Designing a minibinder against the Thoeris protein ThsB

The target is a Thoeris protein ThsB TIR-like domain-containing protein from the Bacteroidota/Chlorobiota group.

Target sequence: MGLLEWLFGAEENNNERRKKVFISFAIEDIQYRNYLVEQAKKKNSPFYFIDMSAKKAWKQSEWKKRCRTKIKQCDGVIALLSKKTHLAGGARWEIQCAREEEVKIIGMHIFKNNKGAIPTELKGKRVIEWNWNNLEKFINQL

Starting binder, the first reference: DEAMSEYVAAVFKEVGDFLSNNFGLTKDEIEALLNVLGSPFVPEEDIEEFREYLKERLGDKYDEMVERLKKLVAPYTDIFDVDRVFPN

Backbone model:
Amino acid sequence: MGLLEWLFGAEENNNERRKKVFISFAIEDIQYRNYLVEQAKKKNSPFYFIDMSAKKAWKQSEWKKRCRTKIKQCDGVIALLSKKTHLAGGARWEIQCAREEEVKIIGMHIFKNNKGAIPTELKGKRVIEWNWNNLEKFINQL
Amino acid sequence: DEAMSEYVAAVFKEVGDFLSNNFGLTKDEIEALLNVLGSPFVPEEDIEEFREYLKERLGDKYDEMVERLKKLVAPYTDIFDVDRVFPN
Repeated sequence: MGLLEWLFGAEENNNERRKKVFISFAIEDIQYRNYLVEQAKKKNSPFYFIDMSAKKAWKQSEWKKRCRTKIKQCDGVIALLSKKTHLAGGARWEIQCAREEEVKIIGMHIFKNNKGAIPTELKGKRVIEWNWNNLEKFINQL
Repeated sequence: DEAMSEYVAAVFKEVGDFLSNNFGLTKDEIEALLNVLGSPFVPEEDIEEFREYLKERLGDKYDEMVERLKKLVAPYTDIFDVDRVFPN
């Protein structure tokens, strides 16, 4: 059971309004992913994040199958972007998976400067600067 | 800002190189370990499953890996919670 699901699930008698969101990120950006999840909890936001816990990379074919199943169950995907992202095969695979499963996806730059290459898997998709109001707009449109 | 990301990347490279060079872990296994160490959101049952995977993967070298990993990452409590993942 993911910590995020536990926190939001405990309050979920009307949880059908909460959006389930997957976060794709390069492992080097884990601190920013953690911050995003903590901010969502502090704001008591109308969405929650699922964690691909452990990423279970030790079983690559099983990881991809489990990850695709989780993404299919999500209302949307946030791809956190930095100069590390284009080198992050796992994160790029998750973005491509979201496209294949037709799950709505938005890219979000972690930094104002030195943003790096945007993965080709995000071609044609919105990419925004890190801003809570813009993120909430995306979530509200899901 | 970018300084934190570069700091984390350098630490992850140091820990990853240590695990690869000394214990033969693959890139995917190292990334999974780094995620478990750095994410407070990994469910306890997933952590338990990953520990059992590592015990089987490393055999007699598991306890040595844990001991040396704890020493290596001790300065980086801002990134890792190693005692949550390896409590003994």

All structures and binding effects described here are computed predictions, not measurements.

What happens when the binder takes E6F, N35L and Y53L? The predicted effect is negative, so the reference stays. Leu35 reaches more of the target than Asn35, adding Phe25, Ile30 and Ser53 to Ile27, and Leu53 still meets the target's Trp58. But Phe6 cannot keep Glu6's salt bridges to the target's Lys83 and Lys84, a loss that may outweigh the added packing.

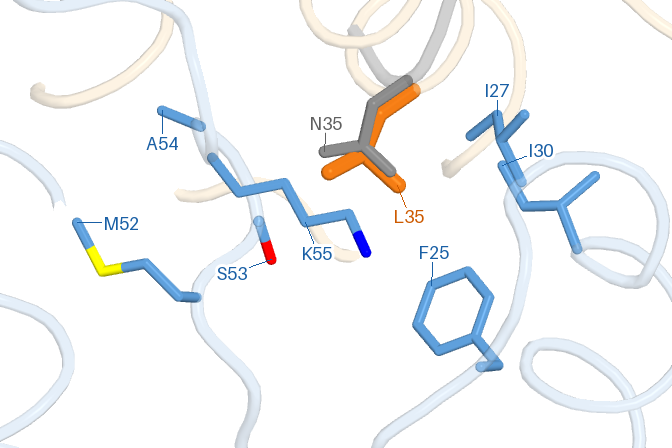
N35L near the target's Phe25, Ile27 and Ile30, with the old side chain gray, the new one orange and target residues blue. In every panel, a dashed line is a polar contact in that particular model; the text follows the consensus of the predictions, so the two can differ.

How does the third helix respond to E49I, F50H and Y53R? The predicted effect is strongly negative. All three original side chains rest against the target's Trp58, and Glu49 also pairs with its Lys56. The variant has no reliable placement, so disruption of this patch is only a plausible explanation.

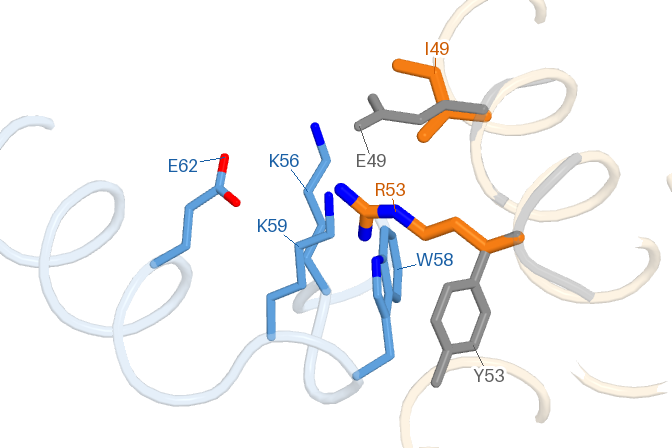
E49I and Y53R, laid onto the reference pose, near the target's Lys56 and Trp58.

What about S5Y, A32S and G38A? The predicted effect is positive, and this variant becomes the reference. Tyr5 gives up serine's hydrogen bond to the target's Asp29 but spreads its ring across Glu28, Lys83 and Phe111. Ser32's hydroxyl bonds to the backbone of the target's Ala57, while Ala38's methyl meets its Ile30. Any of these additions could contribute.

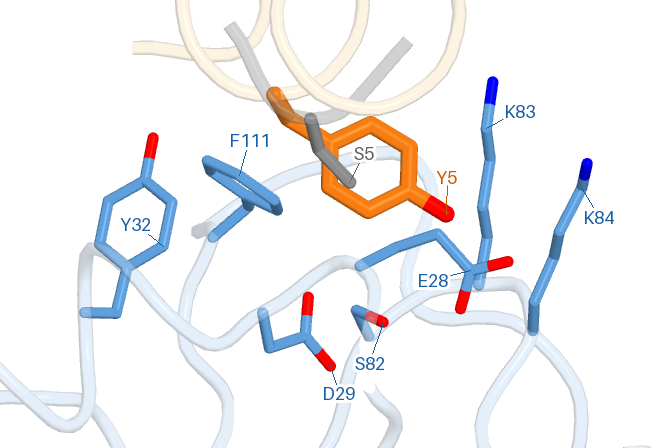
S5Y near the target's Glu28, Lys83 and Phe111.

Where do Y5N, A9L and A38K lead? To a large negative predicted effect, with no dependable pose. Asn5 lacks the ring that covered the target's Phe111. Leucine and lysine may also crowd the spots where small alanines sat beside the target's Glu28 and Ile30.

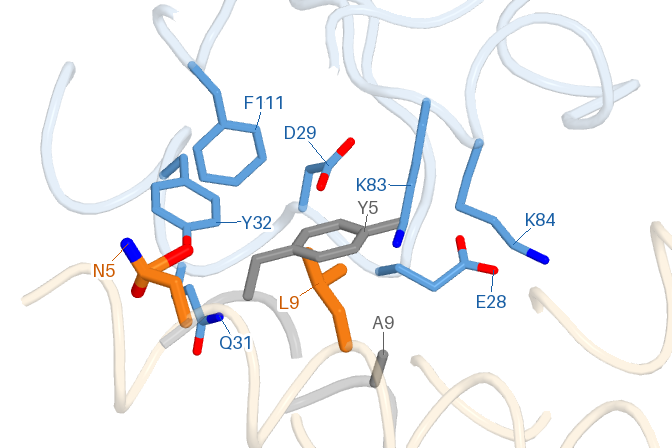
Y5N and A9L near the target's Glu28 and Phe111.

How do E31P, N35L and F50H fare together? The predicted effect is sharply negative, and the binder's placement is uncertain. In the reference, Glu31 and Asn35 lie against the target's Ile27, and Phe50 against its Trp58. Proline lacks a backbone amide hydrogen and may distort the second helix, though it is not tested alone.

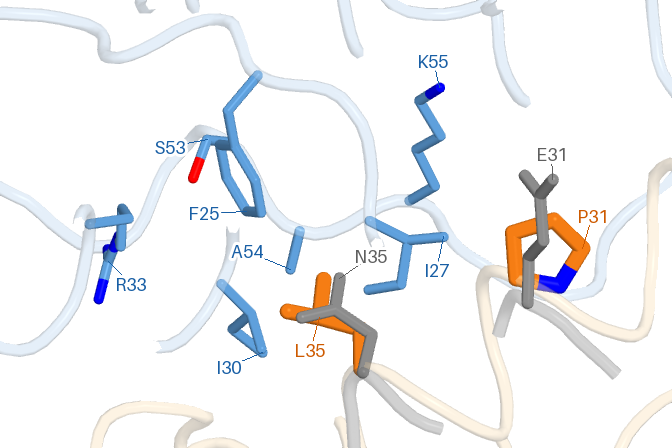
N35L and E31P near the target's Ile27 and Ile30.

What follows from F41L with Y53W? A strongly negative predicted effect. In the binder's loop, Phe41 spans the target's Asn34, Val37, Glu38 and Lys41, whereas Leu41 reaches only Arg33 and Val37. Trp53 adds the target's Ala57 to its Trp58 contact. The shrunken footprint suggests that this stretch of target helix prefers a broad ring.

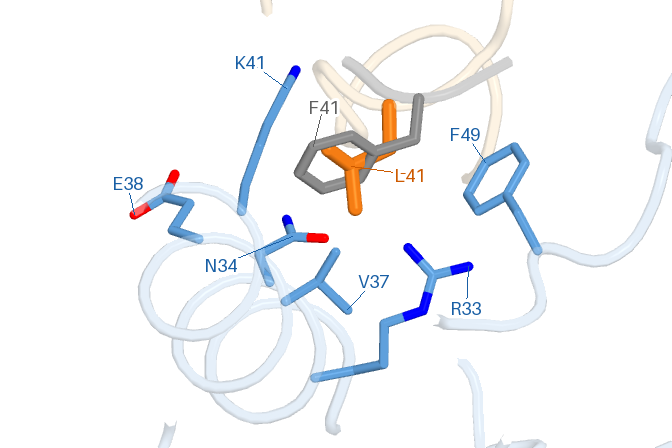
F41L near the target's Arg33, Val37 and Glu38.

And if the substitutions are E2T, N35Y and F41Y? The predicted effect is positive, and all three carry forward. Tyr35 lies against the target's Phe25, Ile27 and Ala54 and hydrogen-bonds to its Asp51. Tyr41 retains a ring against the target's Val37 and adds hydrogen bonds to Glu38 and the Asn34 backbone. Thr2 keeps the target's Phe111 but loses Asn114. Tyrosine probably suits both sites because each offers nonpolar surface beside an acidic partner.

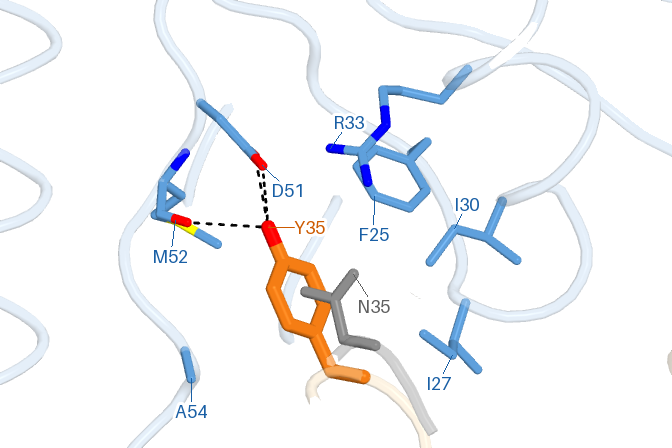
N35Y near the target's Phe25, Ile27 and Asp51.

What do T2E, Y5S and Y35E do? Their predicted effect is heavily negative. Glu2 recovers the hydrogen bond to the target's Asn114, but Ser5 touches only its Phe111. Glu35 loses the target's Phe25 and brings a negative charge close to its Asp51, likely turning attraction into repulsion. The binder's Tyr41 also loses both hydrogen bonds.

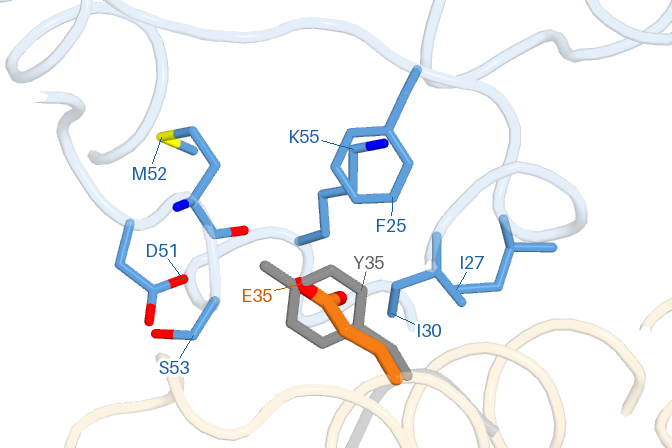
Y35E near the target's Phe25, Ile27 and Asp51.

How about D1S, M4R and S32A? Here the predicted effect is negative. Met4 lay against the target's Tyr32, while Arg4 only grazes its Gln31. Binder positions 1 and 32 make glancing contact both before and after, so the contacts explain little beyond that lost packing.

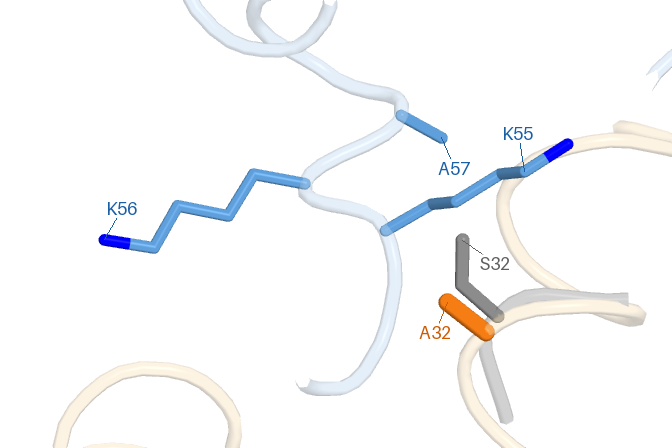
S32A near the target's Lys55, Lys56 and Ala57.

What comes of Y5S, A9K and S32D? The predicted effect is large and negative. Asp32 gains contacts from the target's Lys56 to Trp58, and Ser5 hydrogen-bonds to its Asp29. However, Tyr5's packing disappears, Lys9 sits near the target's similarly charged Lys84, and the binder's Glu6 loses its salt bridge to the target's Lys83. The first helix is the likely trouble spot.

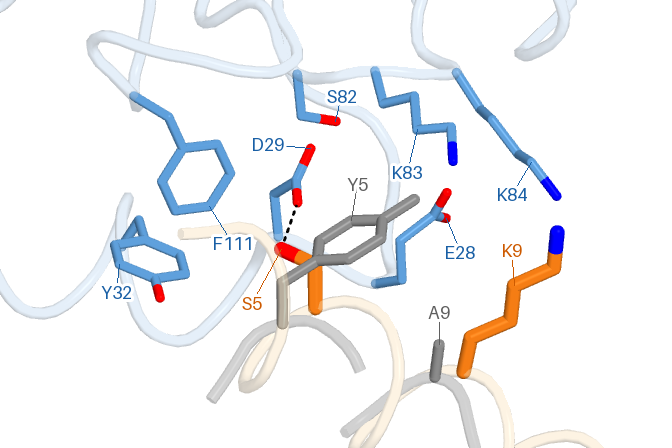
Y5S and A9K near the target's Asp29, Lys83 and Lys84.

How does the binder take E29R, E31D and P40A? The predicted effect is strongly negative, and the pose shifts. Asp31 touches the target's Ile27, but Arg29 and Ala40 lose the contacts their predecessors made with its Ala57 and Asn34. Arginine may be unwelcome near this lysine-bearing target loop, and removing proline may loosen the binder's own loop.

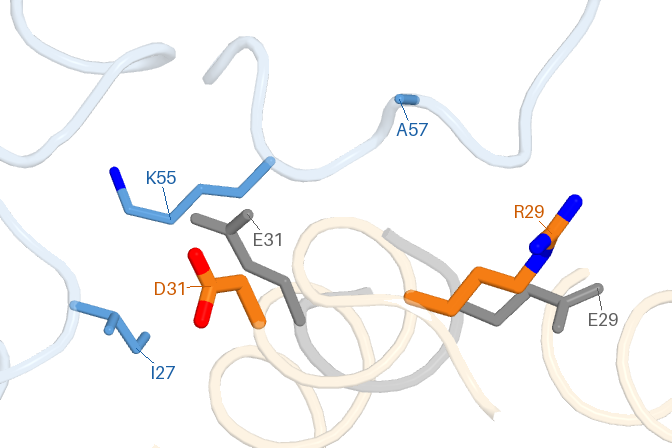
E31D and E29R near the target's Ile27, Lys55 and Ala57.

What does pairing D1S with Y53S bring? A positive predicted effect, making this variant the reference. Ser1, like Asp1, only brushes the target. Ser53 still touches the target's Trp58, now joined by the binder's Glu29 and Leu54, while the binder's Asp28 moves from the target's Ala57 to Gln60. A smaller side chain may let neighbors settle around the tryptophan, although neither substitution is isolated.

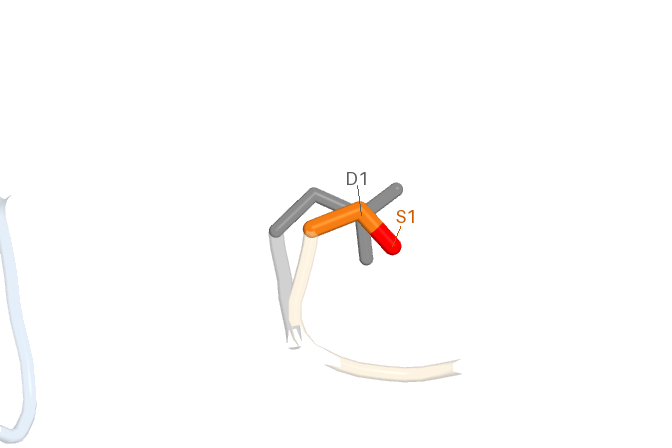
D1S, with no target residue close enough to be drawn.

What if the binder then takes S32A, Y35K and S53Y? The predicted effect is steeply negative, and no trustworthy pose emerges. Ser32 had touched the target's Lys56, and Tyr53 restores bulk where serine met its Trp58. Lys35 could in principle pair with the target's Asp51, but probably cannot replace a ring covering its Phe25, Ile27 and Ile30.

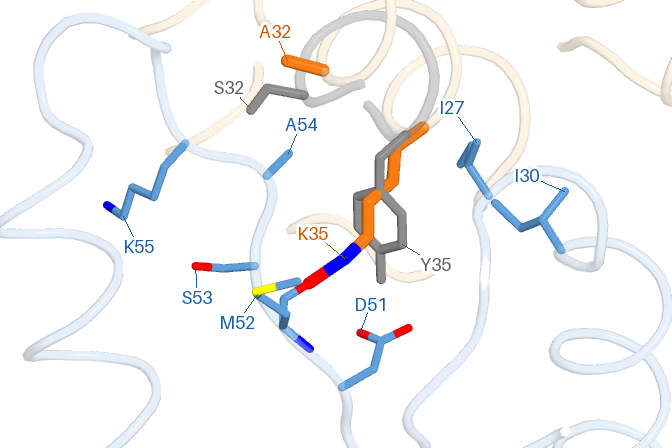
Y35K and S32A near the target's Ile27, Asp51 and Lys55.

What is the result of L25W, D28Y and E31D? The predicted effect is essentially neutral, so the reference stands. Trp25 meets the target's Trp58 more fully than leucine did, and Asp31 keeps its Ile27. Tyr28 trades a hydrogen bond to the target's Gln60 for one to the Ala57 backbone and packs along Ala57 to Gln60 and Trp63. The contacts do not explain why this wider footprint brings no gain.

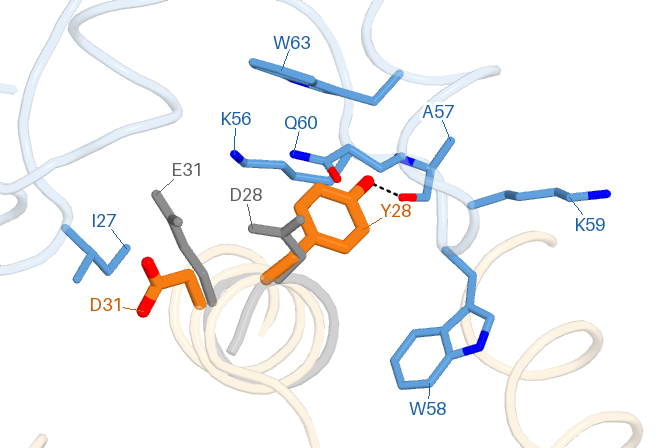
D28Y and E31D near the target's Ile27, Trp58 and Gln60.

How do E6R, E31L and R57I compare? The predicted effect is strongly negative. Ile57 gains contact with the target's Trp58, but Leu31 only skims the Ile27 that Glu31 leaned on. Arg6 reverses the charge and loses the salt bridge to the target's Lys83, which the binder's Tyr5 also leaves. As with E6F, an acid seems the better match here.

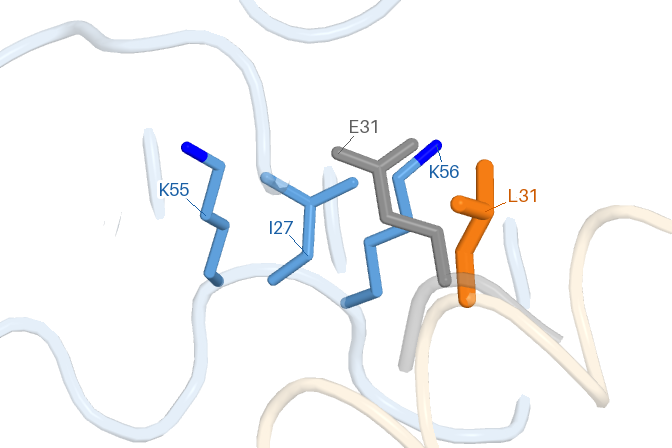
E31L near the target's Ile27, Lys55 and Lys56.

What happens with M4F, Y5S and Y41F? The predicted effect is negative. Phe4 meets the target's Gln31 as methionine did, but Ser5 keeps only its Phe111. Phe41 still lies on the target's Val37, yet lacks the hydroxyl and loses the hydrogen bonds to its Asn34 and Glu38. Either tyrosine's removal could be responsible.

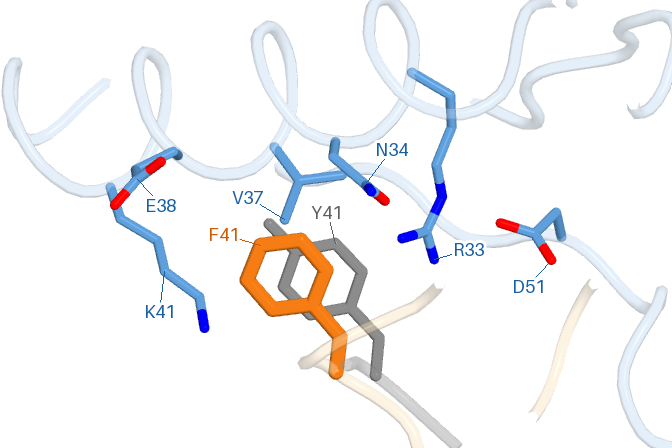
Y41F near the target's Asn34, Val37 and Glu38.

The best design overall is therefore the reference established by D1S and Y53S, which also carries E2T, S5Y, A32S, N35Y, G38A and F41Y. Relative to the start, its predicted effect on binding is strongly positive, and its interface is modelled with confidence.

Final binder: STAMYEYVAAVFKEVGDFLSNNFGLTKDEIESLLYVLASPYVPEEDIEEFRESLKERLGDKYDEMVERLKKLVAPYTDIFDVDRVFPN

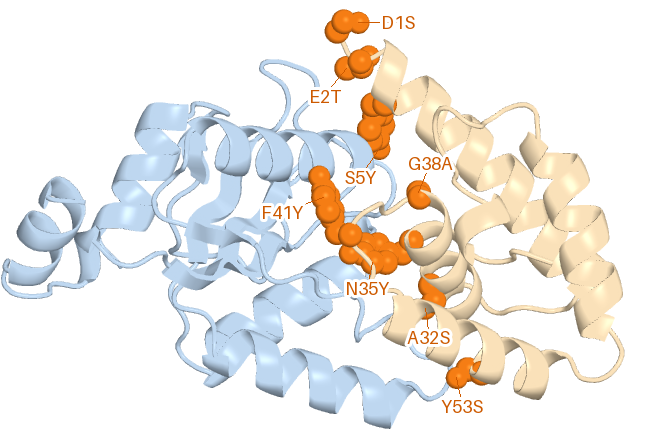
The final complex, with the target pale blue, the binder pale orange and side chains that differ from the start as orange spheres.

What, then, does this target want? Because substitutions come in groups, the preferences are inferences, but the predictions favor three binder tyrosines. Tyr5 covers the target's Glu28, Asp29, Lys83 and Phe111. Tyr35 covers its Phe25, Ile27 and Ile30 while bonding to Asp51, and Tyr41 lies on its Val37 while bonding to Asn34 and Glu38.

Around these, the predictions favor an acid at binder position 6 for the target's Lys83, and small side chains at 9 and 38 beside its Glu28 and Ile30. The binder's Phe12, never varied, adds nonpolar packing on the target's Ile27 and Ile30, and Pro40 rests on its Asn34. Against the target's Trp58, the favored arrangement is a small Ser53 among the binder's Phe50, Leu54 and Glu29.

The predictions argue against removing the tyrosine rings, placing positive charge at binder positions 6 or 9, putting either charge at 35, or introducing proline into the second helix. Nor do they reward added contact alone, as the larger rings at binder positions 25 and 28 show.